Substitutions in a nanobody against a bacterial GNAT acetyltransferase domain protein

The target is a bacterial acetyltransferase (GNAT) domain protein: MLNLRRATEKDLLLLYDWANDSEVRKAAFNSRTIGMEDHSSWFLRKLTRSDSDIYIMEFENIPVGQIRFDEREERNSYLIDYSIDLKYRGKGFGSKIIELGMKAQMDKFRKDLEFIALVKNQNISSRKCFDKIGFRQDDRTEEFITYKYAGRYEK

The starting nanobody, numbered sequentially along its chain: QVQLVESGGGSVQAGGSLRLSCAASGYTDSIEIMGWFRQAPGKEREGVAALDTETGSTYYADSVKGRFTVSLDNAKNTVYLQMNSLKPEDTALYYCAAGTSKSDFALPPVVYRYWGQGTQVTVSA

Backbone model:
């Protein structure tokens, strides 16, 4: 059973470990290992901001991944960052967390939202997730694809 | 709200140097990345350099590596672009930008929420 909850300060170490996974670091523009002080400062500030929402997906009460929505246009357009715990990759949780996260974000604002994700060209599994959900490839360069999705709020 | 004001543009001969400045004001605690972009006539806006404001990590387009340096003065909320060994193809309107998200990528314009008005850089042969 999949459940989506908001991150709290108690998730600090969990998210630190997930962010320092080697494949997650390869996907980031800075591939270097993140220090604990930098992560803590960023995470605790991020939790207090109204323009960012961090969710944890749980499978049978076990955390399996995170998804964050950062405001691009006020209450209208959001950038997606997500990752799945190494132990749970290849099980379809990537597309699940994106779908559940978008629903949660639209439920929060009770309106249609635009979602944007940037995916490196070589990140085949993430591209498959966004393609499967129906994201449109809005732009493509030699390095990455920009995906966009017009989310529809369902009462 | 974040406001960005660029300065330091101008005309210079090939091989010369310029230093651009971008002063940030408003709710600057929300800024997670600062970037420099440029747009030449008839071309699309492209990322030039970026700096993670938390870690100080920097990123550069291949076309400017070794010639351009981005830096930040936190006390003044000001980001700089030092441009050395300038070439005519560096001629463009240069924009400062600020993002409130850490993305997998530092140079795509879509990750930047706030933009300055731009400052012109002209490099003559």
């Amino acid at each position: 059973m999949l459940n989506l909850r908001r991150a709290t300060e108690k998730d600090l170490l969990l998210l630190y470990d997930w962010a320092n996974d080697s494949e997650v670091r390869k996907a980031a523009f800075n591939s270097r290992t993140i220090g604990m002080e930098d992560h803590s400062s960023w995470f605790l500030r991020k939790l207090t901001r109204s323009d960012s929402d961090i969710y944890i997906m749980e499978f049978e009460n076990i955390p399996v991944g995170q998804i964050r929505f950062d405001e691009r246009e006020e209450r209208n357009s959001y950038l997606i960052d997500y990752s799945i715990d190494l132990k749970y990759r290849g099980k379809g949780f990537g597309s699940k967390i994106i779908e559940l996260g978008m629903k949660a974000q639209m439920d929060k604002f009770r309106k249609d939202l635009e979602f944007i994700a940037l995916v490196k060209n070589q990140n085949i599994s993430s591209r498959k997730c966004f393609d499967k959900i129906g994201f449109r490839q809005d732009d493509r360069t030699e390095e990455f694809i920009t995906y966009k999705y017009a989310g529809r709020y369902e009462k | 709200q974040v406001q960005l004001v660029e300065s330091g543009g101008g005309s210079v001969q090939a091989g010369g140097s310029l230093r651009l400045s971008c002063a940030a004001s408003g709710y600057t605690d929300s800024i997670e990345i600062m970037g420099w972009f440029r747009q030449a006539p008839g071309k699309e806006r492209e990322g030039v350099a970026a700096l993670d404001t938390e870690t100080g990590s920097t990123y550069y387009a291949d076309s400017v590596k070794g010639r351009f340096t981005v830096s930040l003065d936190n006390a003044k909320n000001t980001v700089y672009l030092q441009m050395n060994s300038l070439k005519p193809e560096d001629t463009a309107l240069y924009y400062c930008a600020a993002g409130t998200s850490k993305s997998d990528f530092a140079l795509p314009p879509v990750v930047y929420r706030y933009w300055g008005q731009g400052t012109q850089v002209t490099v003559s042969a």

Every structure and binding outcome here comes from computation, not measurement.

If the starting binder takes on D29E and S30P in CDR1, its engagement with the target is predicted to be severely impaired. E29 gains a salt bridge to target R49, but P30 loses serine's backbone hydrogen bond to that arginine, and binder E32 loses its bonds to target W42 and K46. Proline may distort the loop, though the substitutions aren't tested separately. The start remains the running best, which changes only when a candidate beats it.

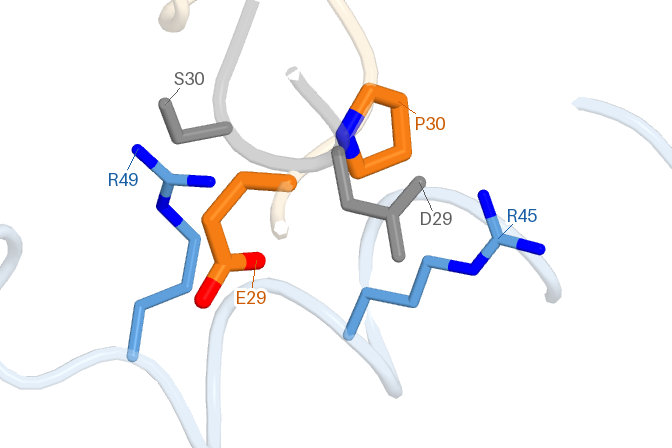
D29E and S30P beside target R45 and R49, with old side chains gray, new ones orange and target residues blue. In every panel, a dashed line is a polar contact in that particular model; the description keeps to bonds found in a majority of the models.

Introducing S101N and Y112W in CDR3 is predicted to lower binding sharply. S101 hydrogen-bonds to target D70, while Y112 only grazes target R72. The candidate can't be placed reliably on the target, so there are no new contacts to explain the drop.

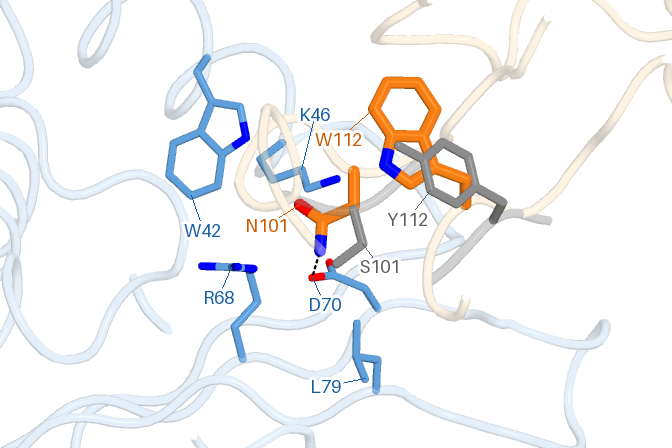
S101N and Y112W with target W42, K46, R68, D70 and L79.

So here's the deal with F105Y plus V110Q in CDR3: predicted binding is much worse. F105 lies against target strand residues L118, V119, K120 and F144, whereas tyrosine keeps only L118 and F144. Q110 trades valine's contacts with target I116 and L118 for T146. Both substitutions add polarity against a largely hydrophobic surface, a plausible cause.

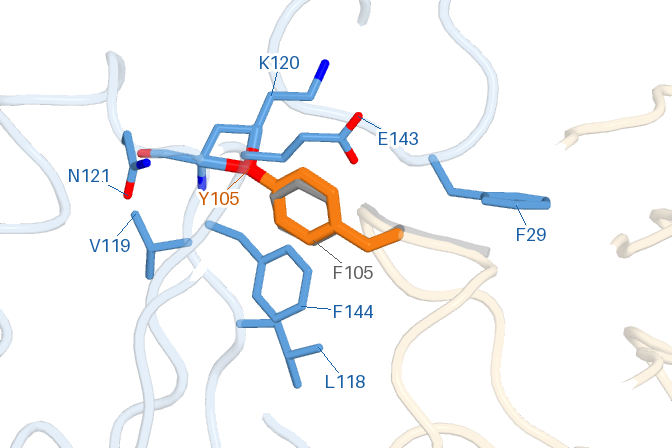
F105Y with target L118, V119, K120 and F144.

Combining Y59V in CDR2 with A106F in CDR3 makes little difference to predicted binding. Both positions touch target F29 before and after, suggesting some freedom in side-chain size around that loop residue. Neither substitution is kept.

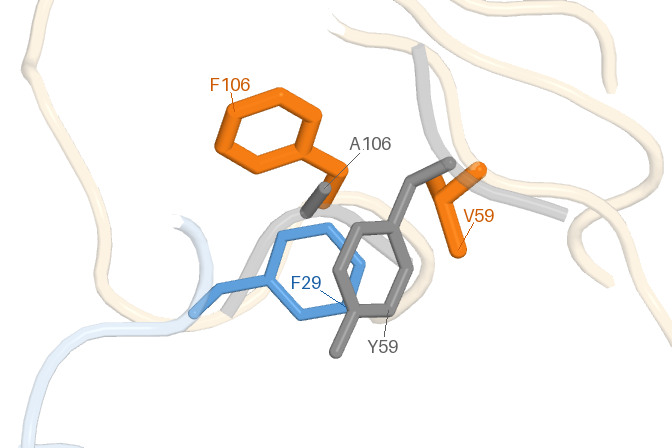
Y59V and A106F around target F29.

The sequence containing S101N alone is predicted to bind more loosely. Asparagine still touches target D70 but lacks serine's hydrogen bond to it. The short hydroxyl seems better placed for that carboxylate than the longer amide.

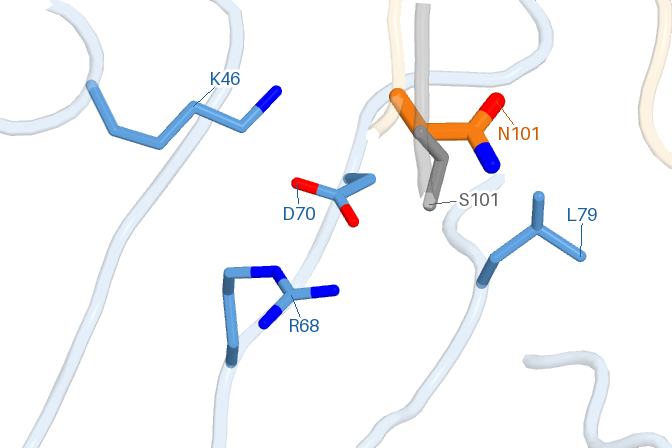
S101N with target K46, R68, D70 and L79.

For D52A in CDR2 with F105T, the computed verdict is strongly destabilizing for binding. Position 52 loses a marginal contact with target F29, and T105 touches F29 instead of the patch around target L118. The binder shifts, losing other contacts, including the bond from its S30 backbone to target R49. Threonine may be too small to replace the ring.

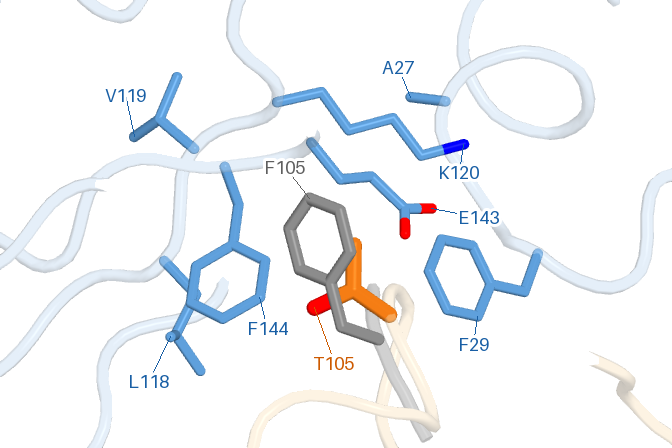
F105T with target F29, L118, V119, K120 and F144.

If the binder takes on I33E in CDR1 along with F105L, engagement is expected to be impaired. E33 gives up isoleucine's packing against target F29, and L105 finds no lasting contact. Hydrogen bonds to target N30 and R68 also disappear. Hydrophobicity alone may be insufficient at 105, although the new charge at 33 could share the blame.

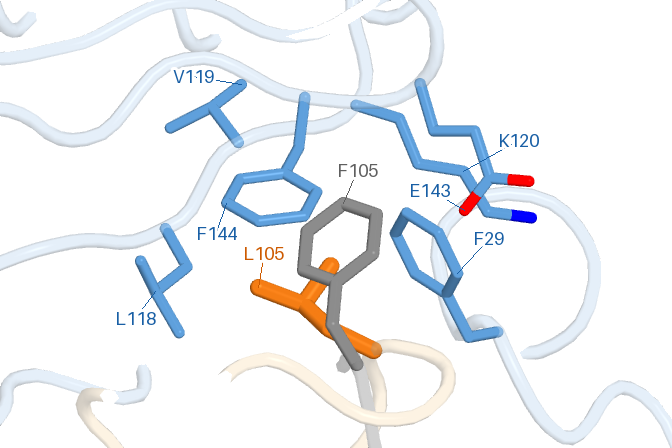
F105L with target F29, L118, V119, K120 and F144.

Introducing Y112I and R113H in CDR3 is expected to lower binding greatly. Y112 hardly meets the target, but R113 forms salt bridges with target D51 and E71. A shorter, mostly neutral histidine would struggle to replace them, though this candidate yields no trustworthy complex in which to check.

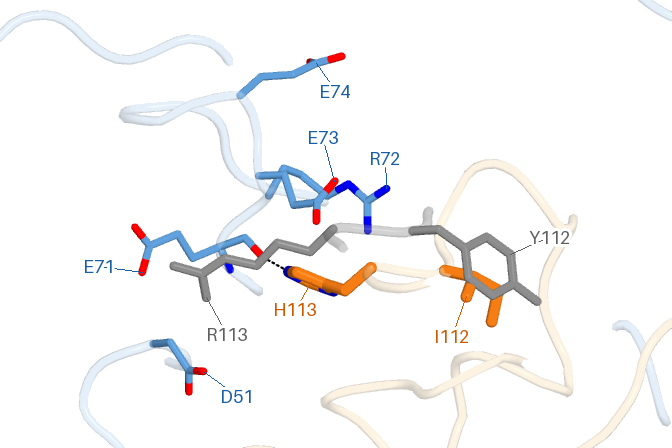
R113H and Y112I with target D51, E71 and R72.

With E32G in CDR1 and A106L in CDR3, the deal is much worse predicted binding. E32 hydrogen-bonds to target W42 and pairs with K46 and R49, while A106 touches target F29. The new binding arrangement is uncertain, but removing a carboxylate from this basic patch is a reasonable suspect.

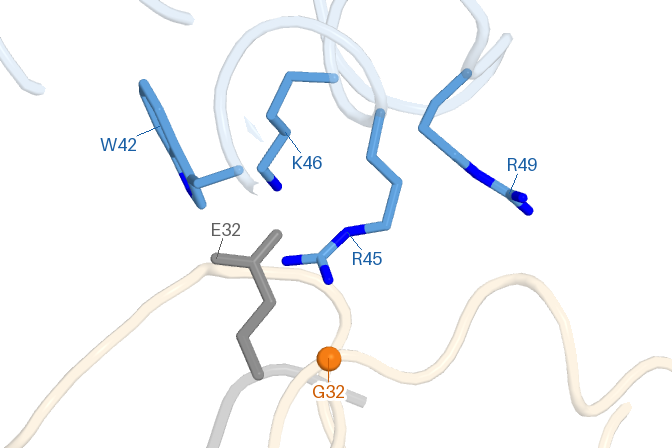
E32G with target W42, R45, K46 and R49.

F105I with V110E is predicted to impair binding. I105 touches target F29 and L118 but misses V119, K120 and F144. E110 keeps the backbone hydrogen bond to target R72 and leans against that arginine, leaving I116 and L118. Thinner coverage of the hydrophobic strands may explain the loss.

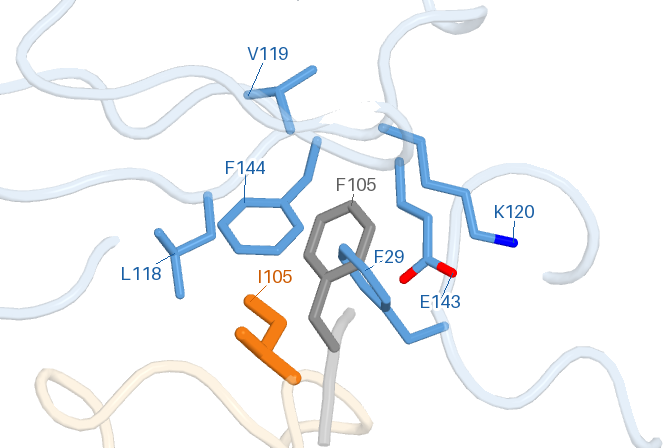
F105I with target F29, L118, V119, K120 and F144.

The sequence containing only F105R is predicted to bind far more loosely. Arginine touches target L118 and hydrogen-bonds to its backbone, but loses the ring's other packing, and hydrogen bonds to target S41 and R68 vanish elsewhere. This isolates position 105: a flexible, charged chain apparently can't stand in for a flat, nonpolar ring, even with a new hydrogen bond.

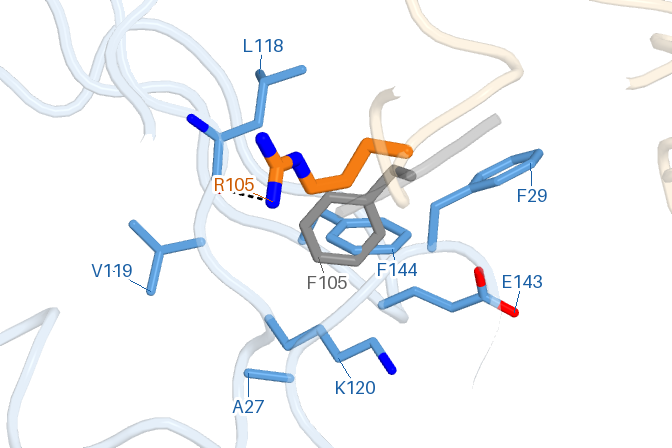
F105R with target L118, V119, K120 and F144.

For S57W in CDR2, the computed verdict is stabilizing for binding. Serine's hydrogen bond to target N30 gives way to tryptophan packing along target N30, R32, T33 and I34, and binder E54 gains contact with target D38. Covering this loop with a broad ring seems worth more than the small polar contact. This candidate becomes the running best.

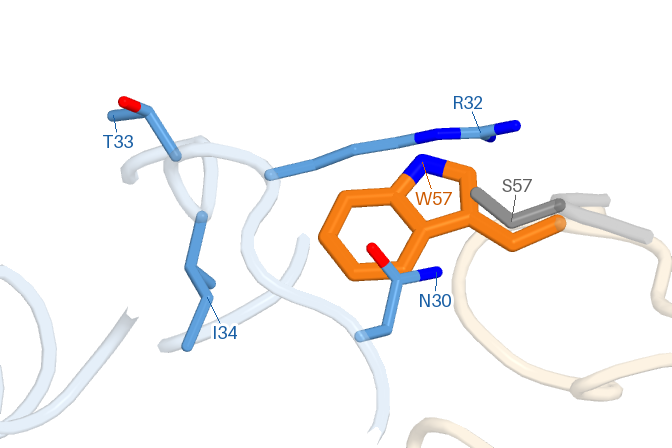
S57W with target N30, R32, T33 and I34.

If the binder now takes on D29Y in CDR1 and E54F in CDR2, engagement is expected to be enhanced. Where D29 only brushes target R45 and R49, tyrosine rests against both, hydrogen-bonds to T48 and adds a backbone hydrogen bond to R45. F54 keeps packing against target helix residues S41 and W42. It loses glutamate's hydrogen bond to S41 and replaces the R45 salt bridge with packing, while removing a negative charge beside target D38. Aromatic contact and reduced repulsion could both help, and the pair joins the running best.

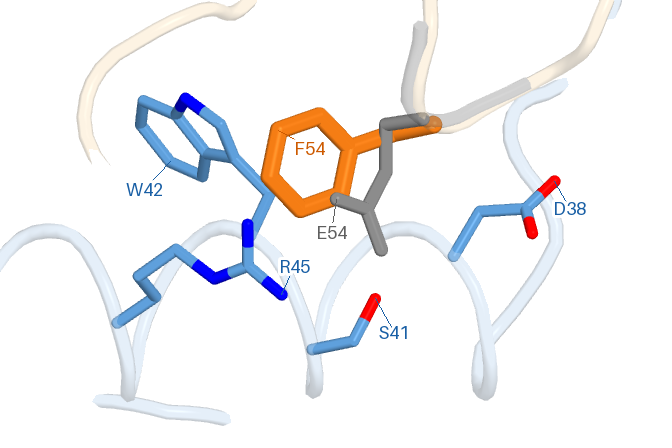
E54F with target D38, S41, W42 and R45.

Introducing T100P and D104E in CDR3 is predicted to lower binding. P100 preserves the backbone hydrogen bonds to target K46 and R49, and E104 preserves the contacts with target A28 and F29 while no longer crowding D81 with like charge. These local contacts don't explain the decline. Farther off, binder V111 gains packing, but binder R113 loses its salt bridge to target D51, which may contribute.

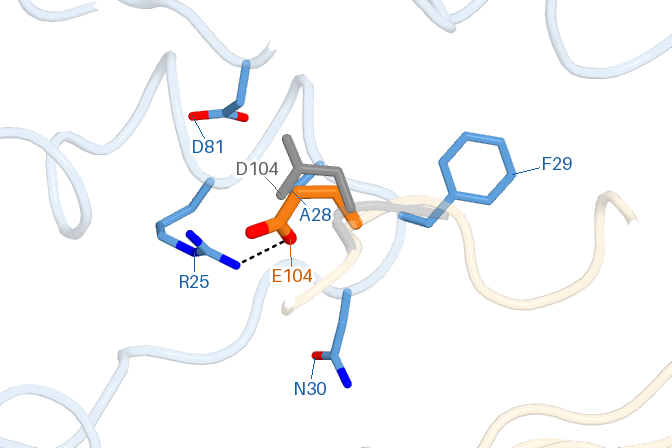
D104E with target A28, F29 and D81.

Here's the deal with the reversion W57S: it is expected to bind worse. The packing along target N30 and R32 through I34 shrinks to a faint contact with N30. That supports the value of a large side chain here, and W57 stays.

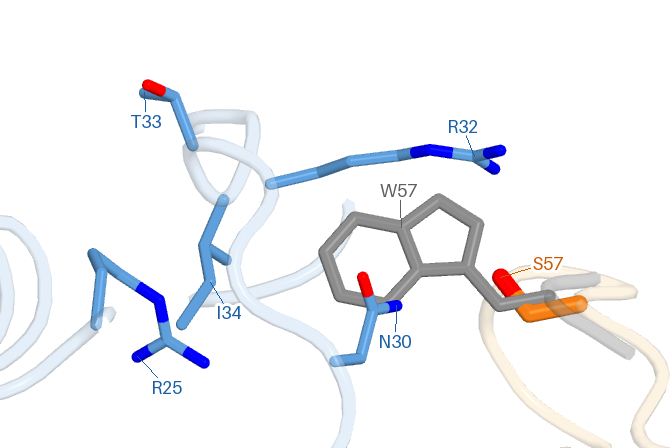
W57S with target N30, R32, T33 and I34.

P108V with V110I in CDR3 is predicted to improve binding. V108 keeps proline's contact with target F144 but not L118, while I110 retains the packing against target I116 and L118 and the backbone bond to R72. Binder D104 changes how it hydrogen-bonds to the target F29 backbone, gains packing there and no longer sits close to acidic target D81. The benefit may come from CDR3 settling differently, and both substitutions enter the running best.

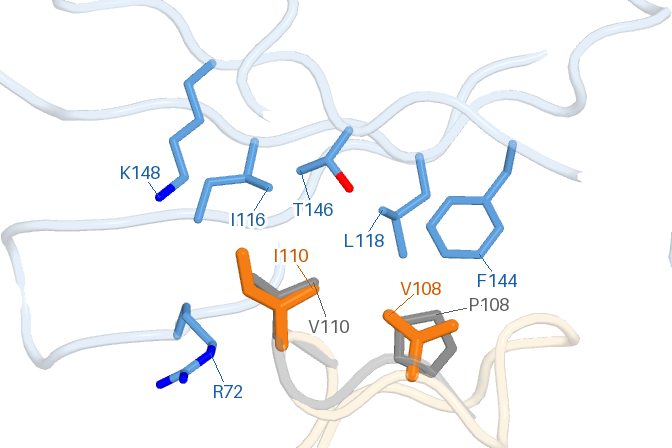
V110I and P108V with target R72, I116, L118 and F144.

The sequence containing Y29F and F105K is predicted to bind more loosely. Binder position 29 still lies against target R45 and R49, but loses the hydrogen bond to T48 and the backbone bond to R45. K105 retains target F29 and L118 while losing V119, K120 and F144. Either loss could matter, and the pair is dropped.

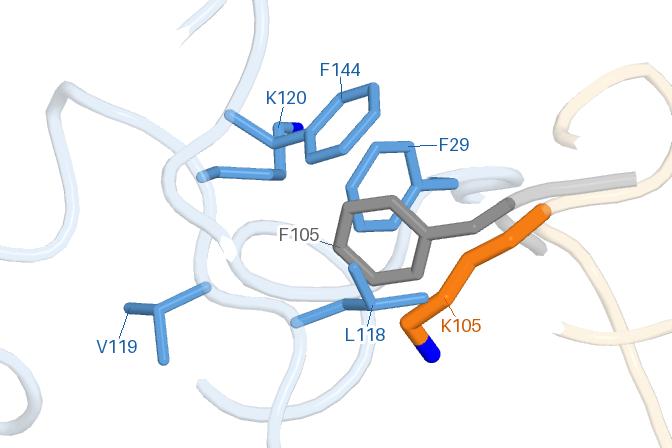
F105K with target F29, L118, V119, K120 and F144.

For Y27M in CDR1 with D104F in CDR3, the computed verdict is destabilizing for binding. Position 27 loses only a glancing contact with target R49. D104 hydrogen-bonds to the backbone of target F29 and N30, whereas F104 lies against target A28 and D81 with just a backbone-to-backbone bond to F29. A phenyl ring can't replace a carboxylate's hydrogen bonds, which may be the cost.

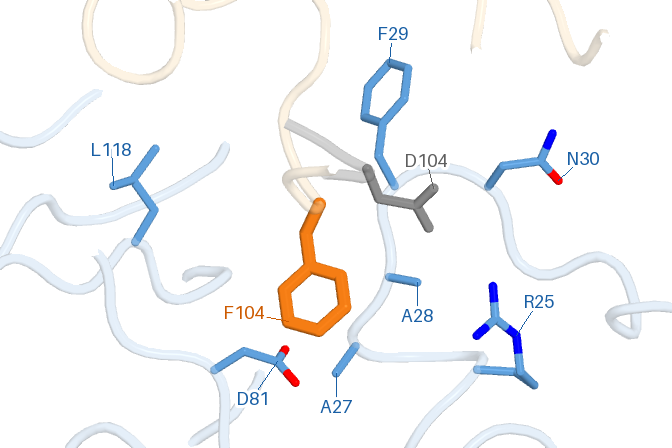
D104F with target A28, F29, N30 and D81.

The best design overall carries D29Y, E54F, S57W, P108V and V110I. Its interface is modelled with confidence, and its predicted binding is far better than the start's.

Its sequence: QVQLVESGGGSVQAGGSLRLSCAASGYTYSIEIMGWFRQAPGKEREGVAALDTFTGWTYYADSVKGRFTVSLDNAKNTVYLQMNSLKPEDTALYYCAAGTSKSDFALVPIVYRYWGQGTQVTVSA

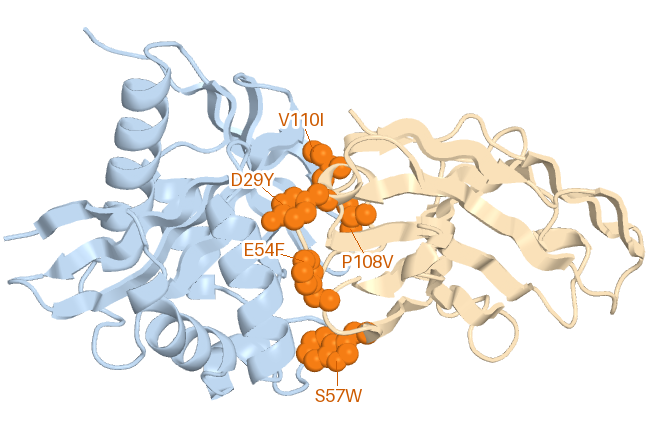
The whole final complex, with the target pale blue, the binder pale orange and side chains that differ from the start as orange spheres.

For this target, the predictions favor a CDR3 with nonpolar side chains against the strands: F105 on target L118, V119, K120 and F144, V108 on F144, and I110 on I116 and L118. They also favor aromatics in the other loops, with W57 along the target's N30 to I34 loop and, tested as a pair, Y29 and F54 on the helix around target R45. The polar binder residues they support keeping are E32 by target K46 and R49, S101 at target D70, D104 at the backbone of target F29 and N30, and R113 at target E71.

The predictions argue most consistently against replacing F105, since candidates with tyrosine, threonine, leucine, isoleucine, arginine or lysine all fare worse, though only arginine is tested alone. Asparagine at 101 and a return to serine at 57 are also disfavored on their own. On the weaker evidence of paired substitutions, the predictions discourage glutamine or glutamate at 110 and proline at 30 or 100.